# Reviewing a minibinder against an IclR family regulator

The site on this IclR family transcriptional regulator from Actinomycetes posed a mixed chemical problem: a largely helical surface where small and nonpolar side chains lay among arginines and acidic residues. A binder had to cover it while compensating any polar groups it shielded from water.

Target sequence: MAELNTVLGKIMAVLNAYGVDDDELGFAELQRRTGLPKATLHRLLGDLTEVRLLDQASRGYRLGGHLFQLGLRAAAERGLVEVAIPYLEDLYERTHETVHLGLREGHEVVYAAKLGGHRQASSPSRLGGRLPLHATAIGKALLALAPSDVQAAVLAAPLTRRAPRTVVAPGILRRQLEAIAETGVAYEFEESQVGLACVASPVLDGDQVVAAVSVAGPAERFDPRAHAASVHAAASGIALTLARRARLVER

Starting binder, 64 residues: MVEERAYNLDNAMILFYMPMGEGLSEDEIKELAELLASDFNPDKTEEERKEARKKFRELLRELQ

The predicted pose of the binder on its target:
Amino acid sequence: MAELNTVLGKIMAVLNAYGVDDDELGFAELQRRTGLPKATLHRLLGDLTEVRLLDQASRGYRLGGHLFQLGLRAAAERGLVEVAIPYLEDLYERTHETVHLGLREGHEVVYAAKLGGHRQASSPSRLGGRLPLHATAIGKALLALAPSDVQAAVLAAPLTRRAPRTVVAPGILRRQLEAIAETGVAYEFEESQVGLACVASPVLDGDQVVAAVSVAGPAERFDPRAHAASVHAAASGIALTLARRARLVER
Amino acid sequence: MVEERAYNLDNAMILFYMPMGEGLSEDEIKELAELLASDFNPDKTEEERKEARKKFRELLRELQ
Repeated sequence: MAELNTVLGKIMAVLNAYGVDDDELGFAELQRRTGLPKATLHRLLGDLTEVRLLDQASRGYRLGGHLFQLGLRAAAERGLVEVAIPYLEDLYERTHETVHLGLREGHEVVYAAKLGGHRQASSPSRLGGRLPLHATAIGKALLALAPSDVQAAVLAAPLTRRAPRTVVAPGILRRQLEAIAETGVAYEFEESQVGLACVASPVLDGDQVVAAVSVAGPAERFDPRAHAASVHAAASGIALTLARRARLVER
Repeated sequence: MVEERAYNLDNAMILFYMPMGEGLSEDEIKELAELLASDFNPDKTEEERKEARKKFRELLRELQ
């Protein structure tokens, strides 16, 4: 029945009202963002809080702890993040710059881990946030070794300009992806945001890219080429550890 | 104007020792580090860097 889809649609409208920068949203703000009638929204917020998809806080509602737990169970990458953390910590200790672990979901990067960043307020990344594949070093590392149909789809779609130096010409992007596939390293020079430079390397499981690791810093003082070997080593170490853990499970 | 060296062998060996060292011999760590240092050494020719890169990938796959 359309009523079941309508109720689910309303629930999704409430949950999707939260952006990456939101913590607590009050009733009035949720009503404004969802357009739901007051009585409908009041009942939904009560129900969502009871099942812990939302948590009630002092100034409104936030996404709930049960939603986080479901996300962890849905993520095939739980073991990946656990394996990656020591390598990300080592990169952070060497650089004192922002370190990321990113995954591809569709045509976007999803950030699965982030270390540092408190003095890097200019970084566009957020844990759980999404960025286009073409405009970030981590996204280009993921894309360069993605399946050919994914590469073709991204290259055929409009490449959104995020900054003056964003690569928006498909032919230039394709040549960058070919070079990344050869070298194992991707660079970004002020392409996602002015003043930001990054280096990234893909994490491989056999022939498939499963993640990418990056270090990002201010373009004025951070030379990504100087850190390419360390990032590549970290990505390789994650890949090796994943493969060895898989063999232990298989016996 | 002073260009920072892109990579040095001691840093490469420390990185492999700290995160990957369990289950690898010292010889394996050294070989991985030497190949990585060669791949990212700007004083090497492009052909030398490509050869090191190929060997690094082959060794890493064997160790998996």

All structures were computer models, and all binding effects were predicted from them, not measured. Each variant was made from, and compared with, the best design so far, called the reference. Mutations always refer to the binder.

## 1. M20Y

M20Y, in helix 1, did not appreciably change predicted binding. Methionine had rested against target L240, whereas tyrosine met target V83 and R245, and hydrogen bonds from binder G23 and R57 disappeared. Gains and losses may have cancelled, and the starting design remained the reference.

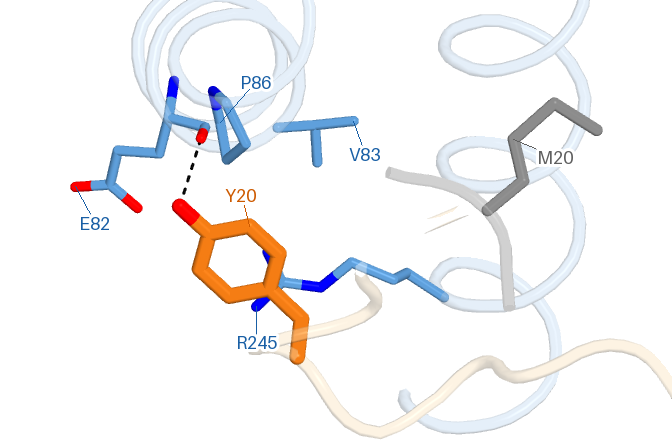
M20Y near target V83 and R245, with the old binder laid onto the new pose (old side chain gray, new orange, target residues blue). These views use one predicted model apiece and draw its polar contacts as dashes; some don't hold up in repeat predictions, and the text doesn't count them.

## 2. P19L/F56Y

As a result of P19L/F56Y, predicted affinity rose greatly. In helix 1, proline had made no lasting contact, while leucine covered target G237 and L240. In helix 3, tyrosine kept phenylalanine's packing against target H232 and S236 and added a hydrogen bond to S236. Binder E22 also engaged target T241 and R244.

Leucine plausibly suited both the helix and the nonpolar patch, and tyrosine offered serine a polar partner, but neither mutation was tested alone. Both were carried forward.

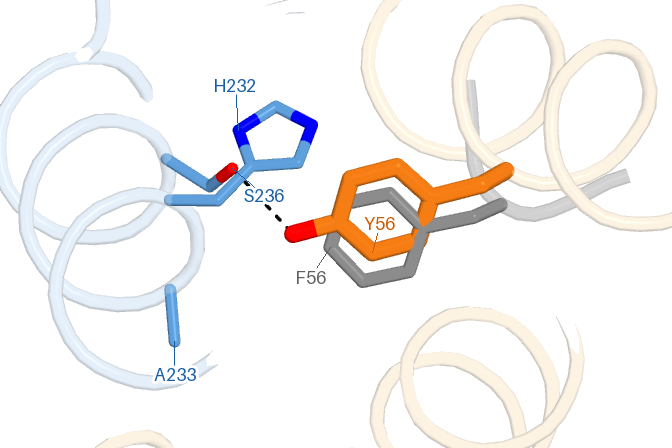
F56Y with target H232, A233 and S236.

## 3. Y56R

The Y56R variant showed sharply diminished binding in the model. Arginine still touched target H232 and hydrogen-bonded to it, but lost both packing and hydrogen bonding with S236. A flexible, charged chain was probably a poor substitute for the ring, and Y56 stayed.

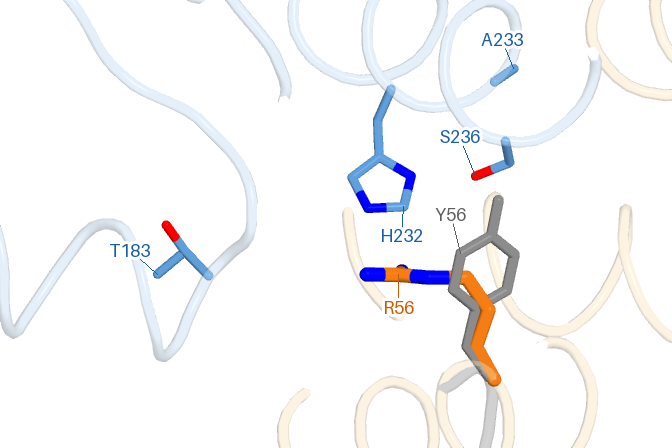
Y56R with target T183, H232, A233 and S236.

## 4. L19Y/L63E

L19Y/L63E badly hurt predicted binding and was dropped. In the reference, L19 lay against target G237 and L240, and the backbone of L63, in helix 3, bonded to target R244. The variant could not be placed reliably, so its contacts were unknown. Tyrosine may have been too bulky, but either mutation could have been responsible.

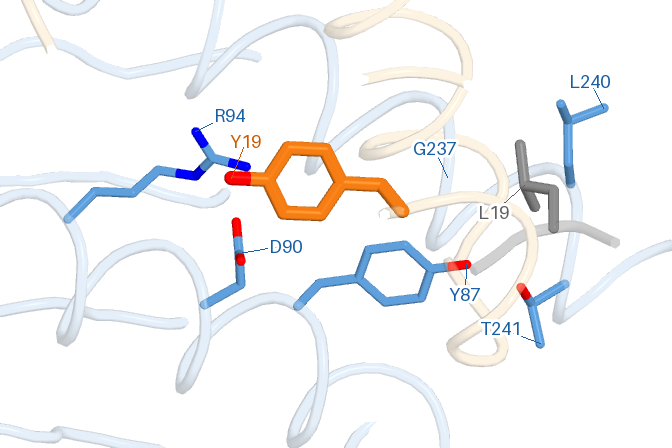
L19Y near target G237, L240 and T241, with the variant laid onto the earlier design's pose.

## 5. V2K/R53H

With V2K/R53H, computed affinity was neither gained nor lost. Loop position 2 made no persistent contact in either form. In helix 3, histidine replaced arginine's salt bridge to target E182 with a hydrogen bond to that residue's backbone, still touching T183. The bridge therefore seemed dispensable. Neither mutation was kept.

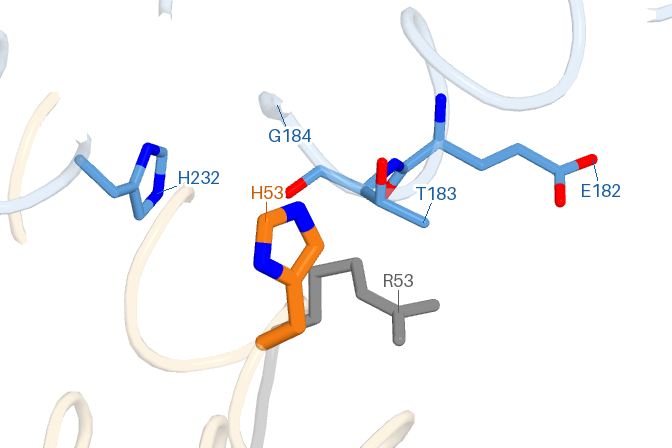
R53H with target E182 and T183.

## 6. R61E

The R61E variant preserved predicted binding without displacing the reference. This charge reversal in helix 3 removed a salt bridge to target D207, and glutamate found no stable partner. Binder Q64 exchanged hydrogen bonds to the target backbone for packing against L240, which may have compensated.

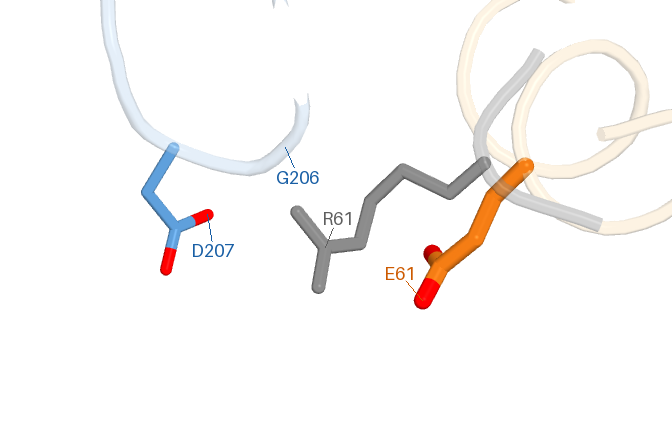
R61E with target G206 and D207.

## 7. L24I

L24I, in the loop after helix 1, made little difference to modelled binding. Isoleucine retained leucine's contact with target R244 and also reached L240, while binder R61 lost its salt bridge. Similar nonpolar side chains apparently served equally well, and L24 stayed.

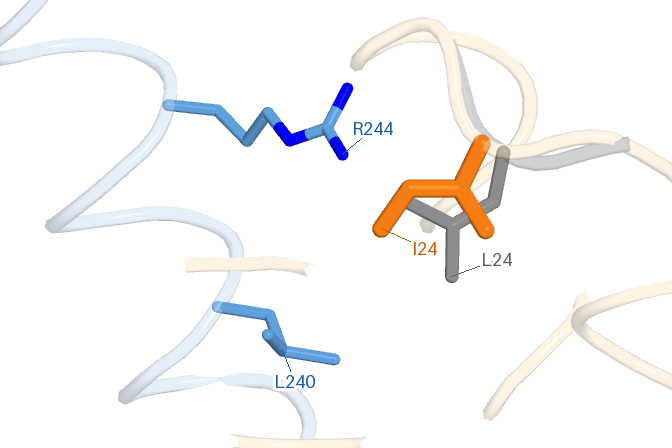
L24I with target L240 and R244.

## 8. I14S

Through I14S, the binder gained predicted affinity. Isoleucine, in helix 1, had only grazed target D90 and R94, whereas serine hydrogen-bonded to R94. A small hydroxyl group probably suited this charged patch better, although some polar contacts elsewhere were lost. This variant became the reference.

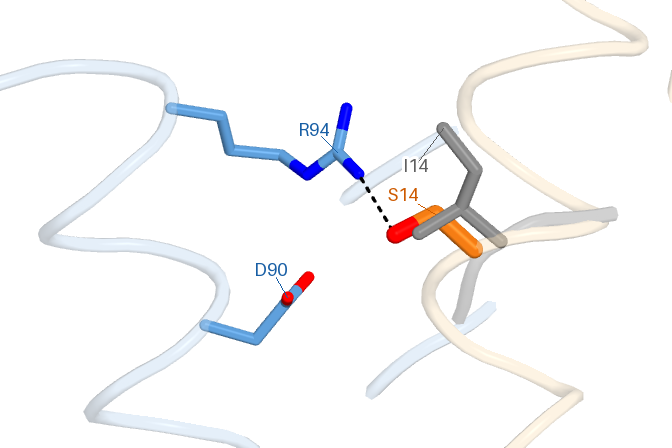
I14S with target D90 and R94.

## 9. L15F

The L15F variant showed enhanced binding in the model and was carried forward. Both side chains reached from helix 1 to target S230 and A233, but phenylalanine exchanged contact with D90 for R94 and A229. Binder R61 also regained its salt bridge. The longer side chain may have covered this surface more fully.

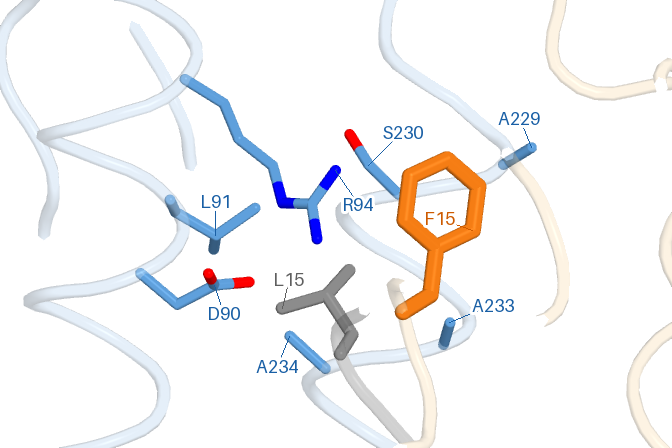
L15F with target D90, R94, A229, S230 and A233.

## 10. F15M/D27E

F15M/D27E left predicted binding essentially unchanged and was not adopted. Methionine held on to target S230 and A233 but gave up R94 and A229. Position 27, in helix 2, had no regular partner before or after. An aromatic ring at position 15 thus appeared unnecessary, though the contacts did not explain why leucine had fared worse.

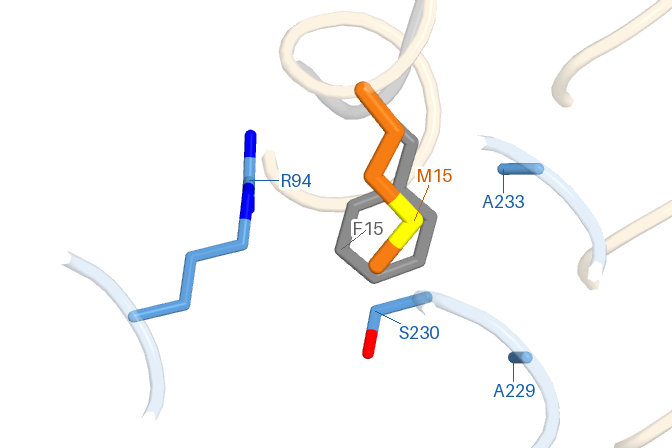
F15M with target R94, A229, S230 and A233.

## 11. L36E

As a result of L36E, much predicted affinity was lost. Leucine, in helix 2, had sat against target A229. Glutamate instead contacted H232 and A233, hydrogen-bonding to the former and to the latter's backbone. Those bonds probably could not repay the cost of stripping water from a carboxylate, and L36 was retained.

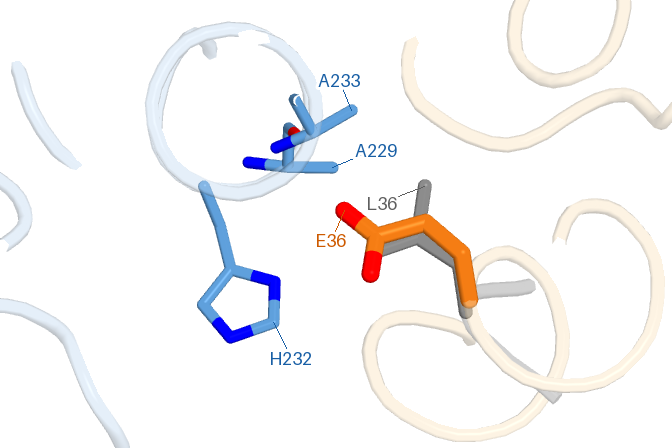
L36E with target A229, H232 and A233.

## 12. E22L

The E22L variant was expected to bind far more weakly and was discarded. Leucine, in helix 1, preserved the contact with target T241 and the backbone hydrogen bond to R244, and added packing against R244. It could not reproduce glutamate's salt bridge to target R245, which suggested that charge pairing mattered more here than extra nonpolar contact.

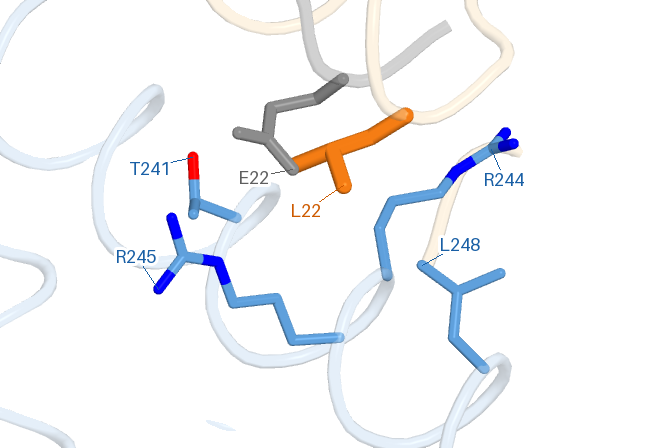
E22L with target T241, R244 and R245.

## 13. E22Q/R53V

E22Q/R53V severely hurt modelled binding, and the reference stood. The mutations removed the charges that had paired with target R245 and E182, respectively. No dependable pose emerged to show new contacts. Earlier variants pointed toward the loss of E22, but a penalty from valine could not be excluded.

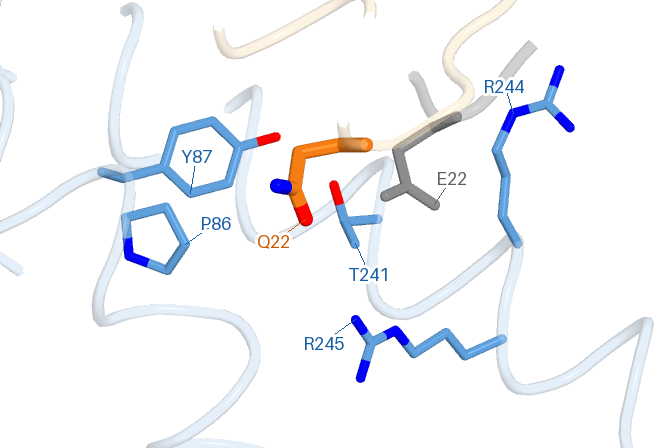
E22Q with target T241, R244 and R245.

## 14. E22I/Q64E

With E22I/Q64E, computed affinity fell steeply, and neither mutation was kept. Isoleucine added packing against target L240 and R244 but forfeited the R245 salt bridge. At the binder's C-terminus, glutamate kept glutamine's contacts with target A243 and R247 and added L240. The missing bridge was again a likely cause, although Q64E was never isolated.

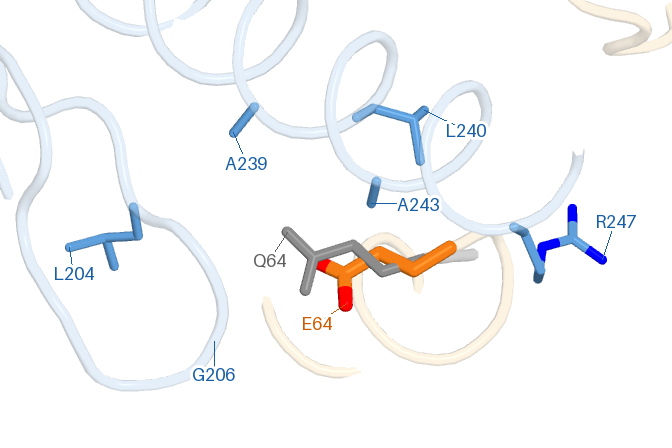
Q64E with target L240, A243 and R247.

## 15. F15W

The F15W variant roughly preserved predicted binding. Tryptophan covered target A229, S230 and A233, as phenylalanine had, but missed R94, while binder L36 picked up target H232 and A233. The larger ring seemed to fit without benefit, so F15 stayed.

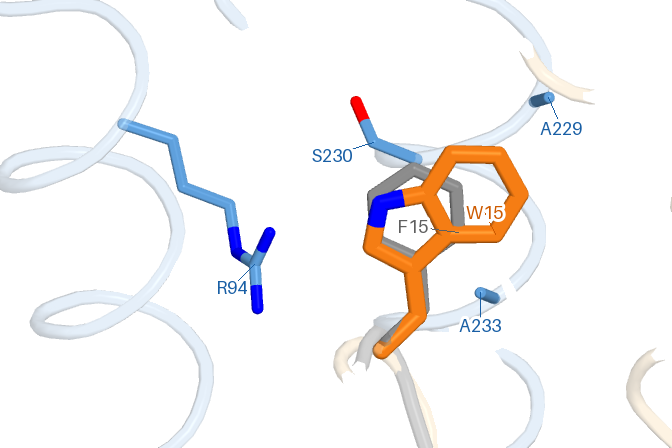
F15W with target R94, A229, S230 and A233.

## What the predictions favored

The best design carried I14S/L15F/P19L/F56Y. Its interface was modelled with confidence, and it was predicted to bind far better than the start.

Final sequence: MVEERAYNLDNAMSFFYMLMGEGLSEDEIKELAELLASDFNPDKTEEERKEARKKYRELLRELQ

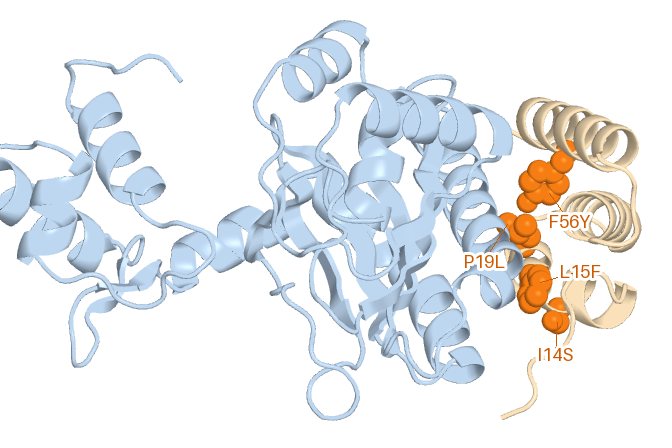
The final complex, with the target pale blue, the binder pale orange and the side chains of I14S/L15F/P19L/F56Y as orange spheres.

The predictions favored uncharged packing along the target helix from A229 to L240. Binder position 15 accepted phenylalanine, methionine or tryptophan, and position 36 preferred leucine to glutamate. L19 and Y56 brought a large gain as a pair. Binder F40 and L60 also covered this helix but were never varied.

Around that core, the models favored a small hydrogen-bonding residue at position 14 for target R94, and glutamate at position 22 for target R245. The salt bridges from binder R53 and R61 appeared replaceable. The changes to avoid were placing a charge at position 36 or 56 and removing the charge at position 22, even when the substitute made additional contacts.